The target is a DUF402 domain-containing protein from Actinomycetes.

Target sequence: MESGAAIRVEMTKWGDRPHWEYDGVYLGSDEHGEWLGFPVGTHYRRPGLDFVATFDGVTLVPAGGAAHLAAFNDERAKAAVYVDMTTPAAWEGHVLRSVDLDLDVVKLQDGTVYLDDEDEFAEHRVAYGYPDDVVAMAEASAASVLAAVTQGAAPYDGSAERWLGELALRRR

Starting nanobody, numbered sequentially along the chain: QVQLVESGGGLVQAGGSLRLSCAASGSISFKAVRGWYRQAPGKQRELVAAIIGNVILKYADSVKGRFTLSRDNAKNTVYLQMNSLKPEDTAVYYCNVESYRQYWGQGTQVTVSS

The predicted pose of the binder on its target:
């Protein structure tokens, strides 16, 4: 996919339940995976809620089919890093699809890191009937990501700064 | 399990100001929508202001330019700064958090005298 190509993200909850949908731009790839850009003005939509972002963000689609999507936001966002635990994302043309598995790792602008939405995960794994291997995948990915973000291990070591810079240049 | 405690209500003369606070206890989802509703006597509860993350979602038309919603992440608290208050702003003000569940505070009375 070429740099600057328009892309769409279509997230669902388990069982084809609609979740977040939004449009962005393909920035490129590196050793960590593929990088997508979502500038100020990006319209995030889900059933019952939509908003327009007041910050720039880039999202890493990890190489090797990892079970998460990692967002890195500029200083205007509440979270500097926001990592969704997901099924491995897949491209269908220019549409990236993945299932949100509730668990999230959050790094705030002050450096605080925590695991979020454990109660939602606990409820949905029963209500939506997550298979045991999906539960295990989400929990393992959450633990690994939490450790990596806390330690500042790559790609949480500033690797996203290049891509945020490229996104900002495209807007100017 | 989330509990919400409102404070800052009271009696104020028209043209005055109040700041409402909503402190949350327990774990609130990062993506939760937080805000304020109000209910005047004999009226339906109406949305006053809502925020997600650092993004303002909405102000009611009747309060635009007079009310400001803000948050203090360190204290897990959302504030409603109410300036240029009018008698029509008299209501019980309710703090709200919406995630995969909804949570409400007990309400705090705001009374604006002419």
């Amino acid at each position: 996919m070429e740099s600057g190509a328009a892309i769409r993200v279509e997230m669902t909850k388990w069982g084809d339940r609609p979740h977040w949908e939004y449009d962005g731009v393909y920035l490129g790839s590196d050793e960590h995976g593929e990088w997508l850009g979502f500038p100020v003005g990006t319209h995030y939509r889900r059933p019952g809620l939509d908003f327009v972002a007041t910050f720039d963000g880039v999202t890493l689609v990890p190489a090797g089919g990892a079970a998460h999507l990692a967002a890195f936001n500029d200083e205007r966002a509440k979270a500097a890093v926001y990592v969704d635990m997901t099924t491995p994302a897949a491209w269908e043309g220019h549409v990236l699809r993945s299932v949100d598995l509730d668990l999230d790792v959050v790094k705030l602008q002050d450096g605080t890191v925590y695991l979020d939405d454990e109660d939602e995960f606990a409820e949905h794994r029963v209500a939506y009937g997550y298979p045991d291997d999906v539960v295990a995948m989400a929990e393992a990915s959450a633990a690994s990501v939490l450790a990596a973000v806390t330690q500042g291990a790559a790609p949480y070591d500033g690797s996203a700064e290049r891509w945020l810079g490229e996104l900002a240049l495209r807007r100017r | 399990q989330v509990q919400l405690v409102e404070s800052g209500g009271g009696l104020v003369q028209a043209g005055g100001s109040l700041r409402l606070s909503c402190a949350a206890s327990g774990s609130i989802s990062f993506k939760a929508v937080r805000g304020w509703y109000r209910q005047a006597p004999g009226k339906q509860r109406e949305l006053v202001a809502a925020i997600i993350g650092n993004v303002i979602l909405k102000y009611a038309d009747s309060v635009k330019g007079r009310f400001t919603l803000s948050r203090d992440n360190a204290k897990n608290t959302v504030y409603l700064q109410m300036n240029s208050l009018k008698p029509e702003d008299t209501a019980v003000y309710y703090c709200n958090v919406e995630s995969y569940r909804q949570y409400w505070g007990q309400g705090t009375q705001v009374t604006v005298s002419s």

All structures and binding changes here are computational predictions, not experimental observations.

## Candidate 1

Does S29R+F30G improve predicted binding, or is it a liability? It is a major liability, so the starting design remains the parent. In that design's CDR1, S29 hydrogen-bonds to target D117, while F30 nestles among target K78, A79, Y82, V106 and L108. Glycine would leave this largely hydrophobic site empty, although the variant cannot be placed reliably enough to tell.

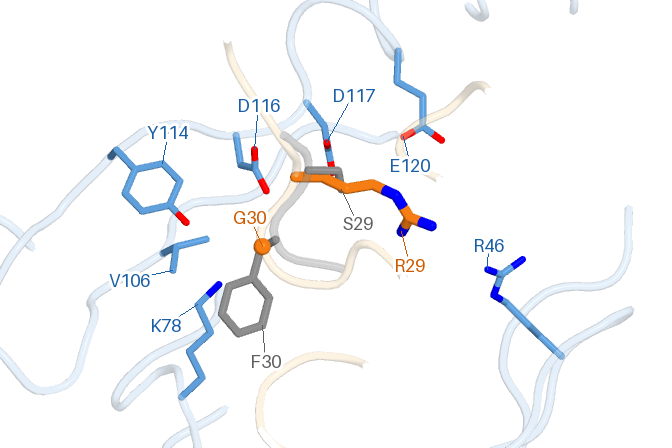
F30G and S29R overlaid on the parent's pose near target K78, V106 and D117, with old side chains gray, new ones orange and target residues blue. Each close-up shows one of several predicted models, with close polar atoms joined by dashes; the text follows the consensus of the predictions, so the two can differ.

## Candidate 2

Is the I28K+F30L variant predicted to bind better or worse than the parent? Far worse, and its position on the target is uncertain. Binder I28 only grazes target D116, so F30 is the likelier sensitive spot. Leucine is hydrophobic but may not fill the space of a flat ring.

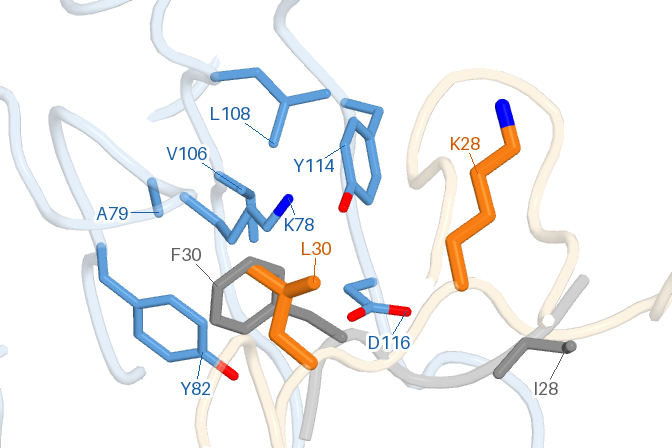
F30L and I28K near target Y82, V106, L108 and D116.

## Candidate 3

Does V55P+Y100D do anything to binding at all? Yes, it is predicted to weaken it. In CDR3, Y100 lies along target D119, E120 and E123 and hydrogen-bonds to D119. Aspartate gives this up and puts a negative charge near E123, probably an unfavorable pairing. In CDR2, proline trades valine's contact with target F51 for contacts with T54, A77 and K78.

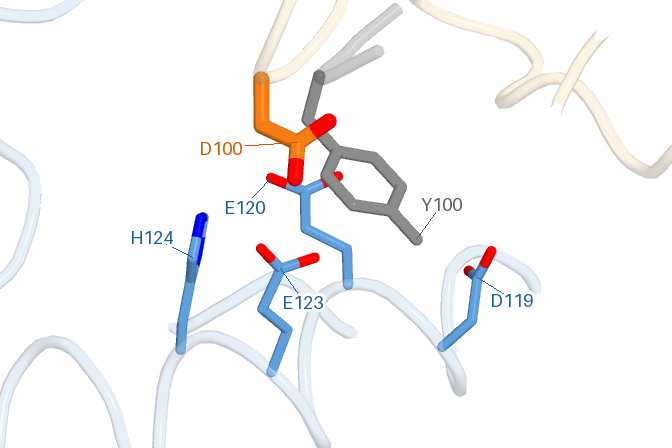
Y100D beside target D119, E120, E123 and H124.

## Candidate 4

Is the N54E+V55W+R101H variant expected to bind less well than the parent? Yes, much weaker binding is predicted. In the parent, N54 hydrogen-bonds to the backbone of target R76, V55 touches target F51, and R101 forms a salt bridge with target E123. All three are disturbed at once and no dependable pose emerges, so the cause is unresolved.

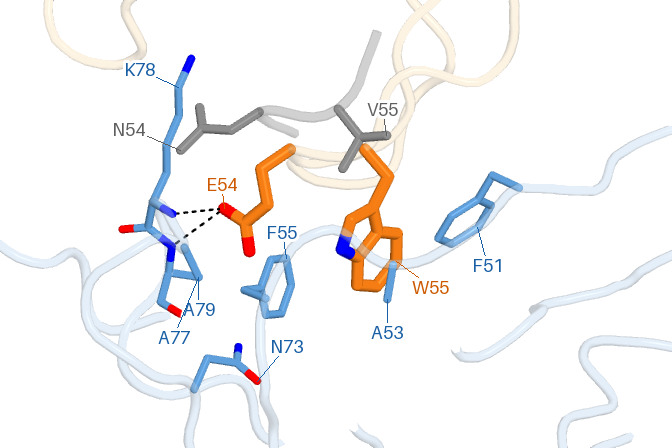
N54E and V55W near target F51, F55 and K78.

## Candidate 5

Would G53F+L57V be predicted to make a stronger or a weaker binder? Stronger, it seems, and it becomes the parent. Binder G53 hardly reaches the target, whereas phenylalanine meets target F51, plausibly adding useful aromatic packing. The shorter V57 keeps target L49 but lets go of F51. Binder K31 also moves from target Y82 and D84 into salt bridges with D104 and D117, which may contribute.

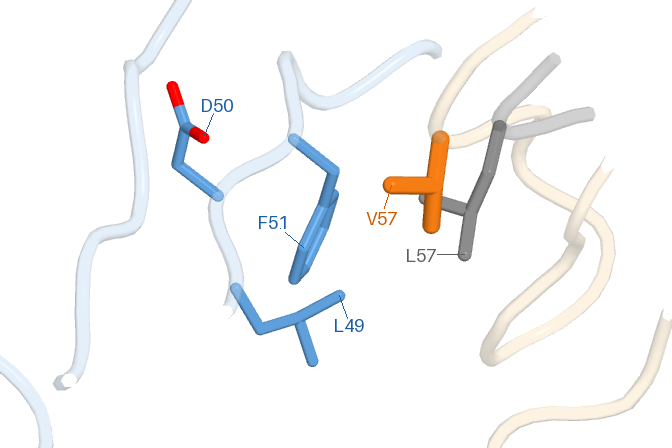
L57V beside target L49, D50 and F51.

## Candidate 6

How does I52V+R101I rate: helps, hurts, or neutral? It hurts predicted binding. Binder I52 spans target W20 and F51, but the smaller valine reaches only F51. Isoleucine at 101 cannot replace the salt bridge to target E123, and neighboring Y100 loses its hydrogen bond to target D119. Either mutation could explain the decline.

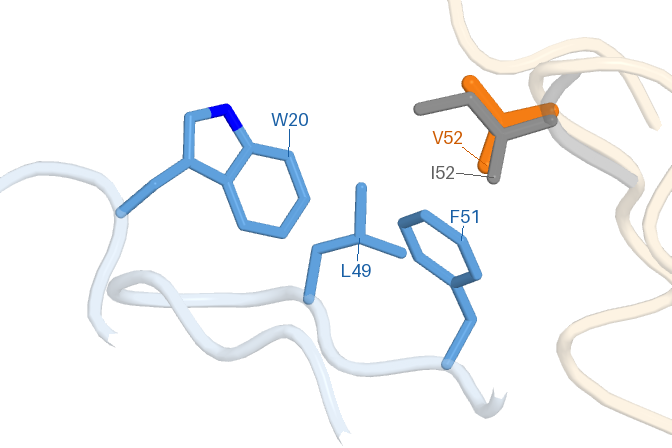
I52V near target W20, L49 and F51.

## Candidate 7

Is F53G+E98K an improvement or a liability? It is predicted to be a serious liability. Returning binder position 53 to glycine removes the ring that rests against target F51. Neither glutamate nor lysine at 98 holds a lasting target contact, so the contacts cannot show what the charge reversal adds to the loss.

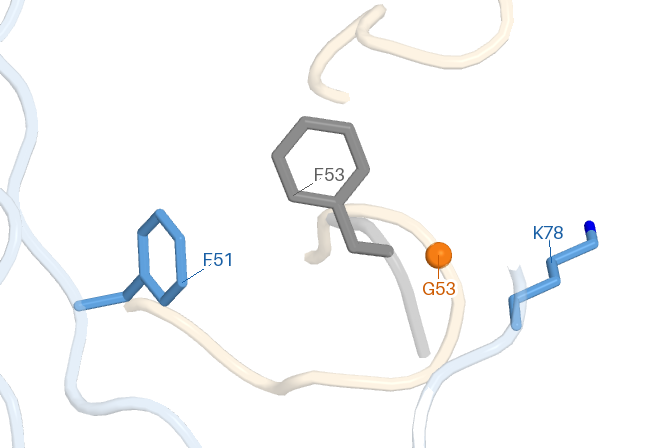
F53G near target F51 and K78.

## Candidate 8

Would S29G+F30N+Y100E be expected to bind better or worse than the parent? Much worse in the model, with no trustworthy placement. Glycine removes the hydroxyl that bonds to target D117, asparagine puts a polar group in place of the F30 ring, and glutamate would face the acidic target D119, E120 and E123. Each is a plausible mismatch.

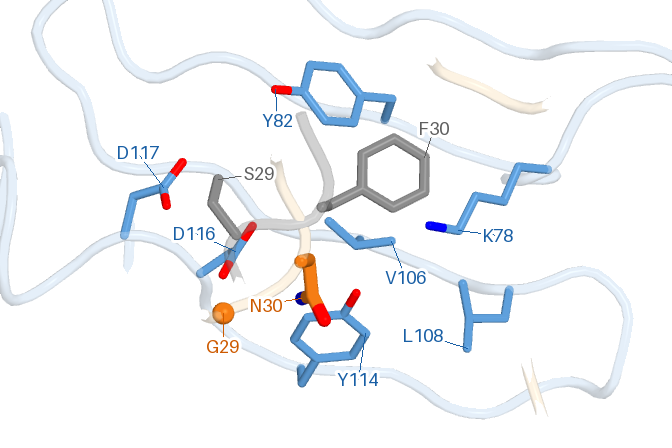
F30N and S29G overlaid on the parent's pose near target Y82, V106 and D117.

## Candidate 9

Does N54W+K58N change binding at all? Yes, it is predicted to strengthen it, and both mutations are carried forward. Binder position 54 still leans on target K78, but tryptophan offers a broad ring that could suit both the lysine's carbon chain and its charge. Position 58 has no stable contact before or after. Binder R71 is also no longer close to target K78, perhaps easing repulsion.

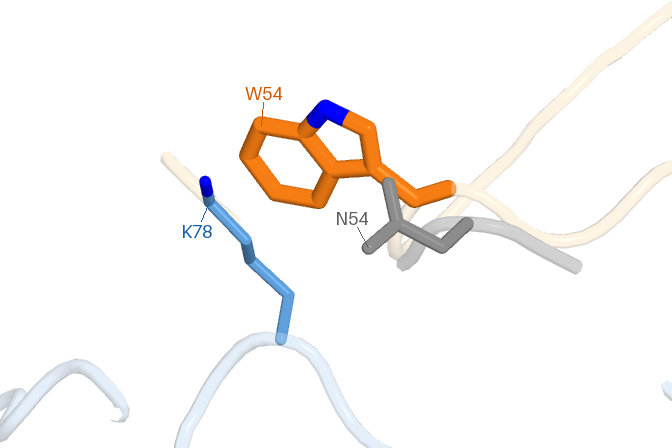
N54W beside target K78.

## Candidate 10

Is K31H+I52A+F53V predicted to bind less well than the parent? Yes, far weaker binding is predicted, and the pose is unresolved. Binder K31 now forms salt bridges with target D104, D117 and E120, which a shorter, mostly neutral histidine is unlikely to maintain. The other two mutations shrink side chains that together cover target W20 and F51.

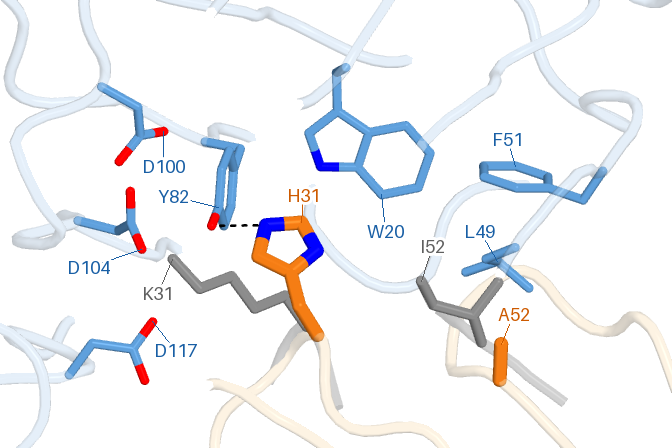
K31H and I52A near target W20, F51, D104 and D117.

## Candidate 11

Is K31R+V33E+Y100V a stronger or a weaker candidate in terms of predicted binding? Much weaker, it seems, and no convincing pose is found. Arginine keeps the charge of binder K31 but changes its shape. Glutamate brings charge to where V33 touches the hydrophobic target L49, and valine lacks the ring and hydroxyl that Y100 presents to target D119. Their separate effects are unknown.

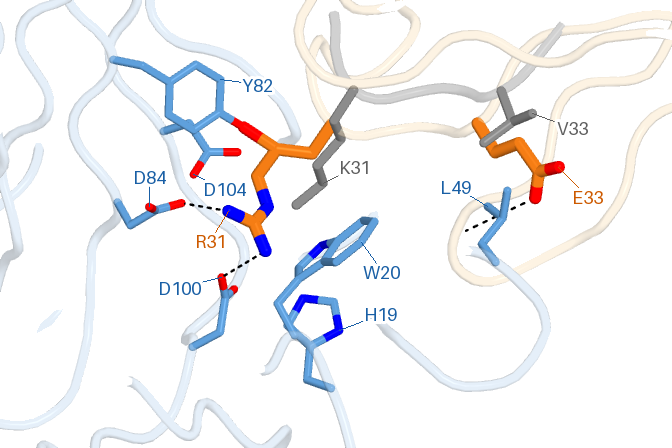
K31R and V33E near target W20, L49, Y82 and D104.

## Candidate 12

Does I52F+I56M+V57K help, hurt, or make no difference? It helps predicted binding, and this variant becomes the parent. Binder I56 has no persistent contact, but flexible methionine settles against target Y44, F51, V52, A53 and F55. Binder F52 keeps both W20 and F51 of the target, while K57 gives up L49 and merely brushes F51. Binder V33 and A50 also reach target F51, and binder F53 shifts to target F55. Broader hydrophobic coverage probably explains the gain.

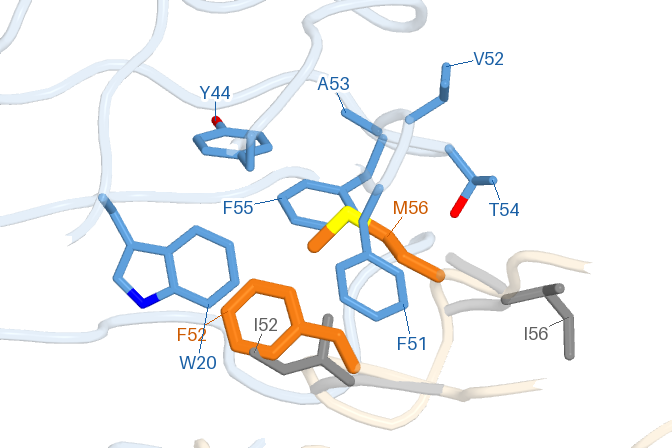
I56M and I52F near target W20, Y44, F51 and F55, with the old binder overlaid on the new pose.

## Candidate 13

Does I28L+V55D improve computed binding, or is it a liability? Neither; it is predicted to be about neutral, and the parent is kept. Binder position 28 stays out of regular contact. Aspartate at 55 loses valine's contact with target F55 and only skims T54, while binder N58 gains a contact with target D50. Both mutated positions appear to be peripheral.

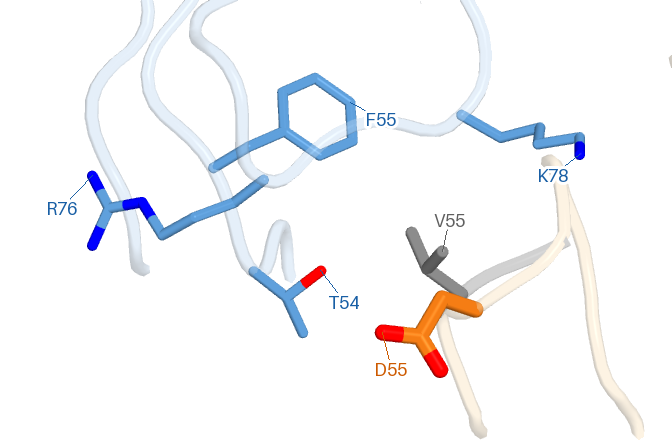
V55D near target T54, F55, R76 and K78.

## Candidate 14

Would S29R+K31R+F53S be expected to bind better or worse than the parent? It is predicted to bind far worse. Binder R29 takes over the salt bridges that K31 made with target D104, D117 and E120, while R31 turns to target Y82 and D84. Serine at 53 loses the ring contacts with target F55 and Y82. The rearranged salt bridges apparently cannot make up for what is lost.

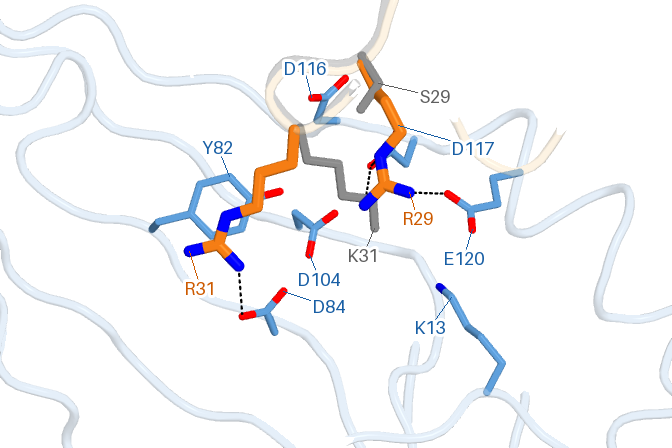
K31R and S29R near target D84, D104, D117 and E120.

## Candidate 15

Does M56I+E98R have any effect on binding? Yes, it sharply weakens it in the model. Branched isoleucine at binder position 56 keeps target F51 and F55 and adds T54, but loses Y44, V52 and A53. Binder E98 now has a salt bridge with target R46, which arginine exchanges for contacts with G48 and L49. Reduced packing and the lost charge pair may both matter.

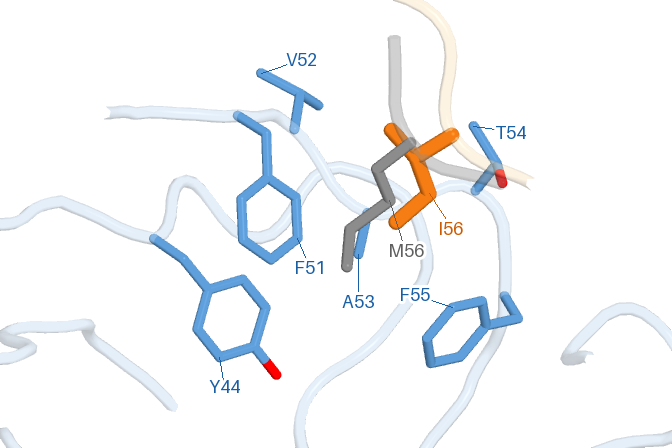
M56I among target Y44, F51, V52, A53 and F55.

## Candidate 16

Would S29M+W54Y be expected to bind less well than the parent? Yes, a large drop is predicted. Methionine at binder position 29 touches target D117 but loses serine's hydrogen bond. Tyrosine at 54 still meets target K78, with a smaller ring, and binder F53 slips off target F55. New hydrogen bonds form elsewhere, so the contacts only partly explain a drop this size.

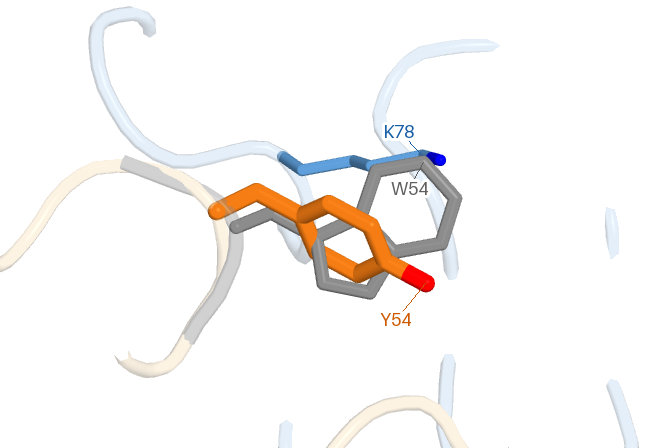
W54Y beside target K78.

## What the predictions favor

The best design is candidate 12, with a confidently modelled interface and far better predicted binding than the start. It carries I52F+G53F+N54W+I56M+L57K+K58N, all in CDR2.

Final sequence: QVQLVESGGGLVQAGGSLRLSCAASGSISFKAVRGWYRQAPGKQRELVAAIFFWVMKNYADSVKGRFTLSRDNAKNTVYLQMNSLKPEDTAVYYCNVESYRQYWGQGTQVTVSS

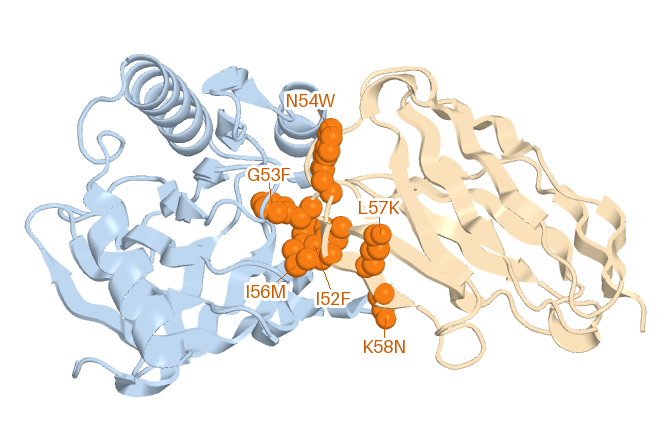
The final complex, with the target pale blue, the binder pale orange and side chains that differ from the start shown as orange spheres.

Mutations always came in groups, so preferences at single positions are inferences. The predictions favor large hydrophobic side chains in CDR2: binder F52 against target W20 and F51, F53 against target F55 and Y82, W54 along target K78, and M56 reaching across target Y44, F51 and F55. Binder positions 28 and 55 look more tolerant.

In CDR1, they favor an aromatic ring at 30 for the site around target Y82, V106 and L108. Beside it, a small hydrogen-bonding serine at 29 suits target D117, and lysine at 31 suits the acidic cluster of target D100, D104, D117 and E120. Every variant altering one of these three positions is predicted to bind far worse.

In CDR3, they favor Y100 and R101 against the target's acidic helix at D119 to E123, with binder E98 opposite target R46. They argue against shrinking the binder's aromatic side chains, placing an acid at binder position 100, removing the charge at 101 or reversing it at 98.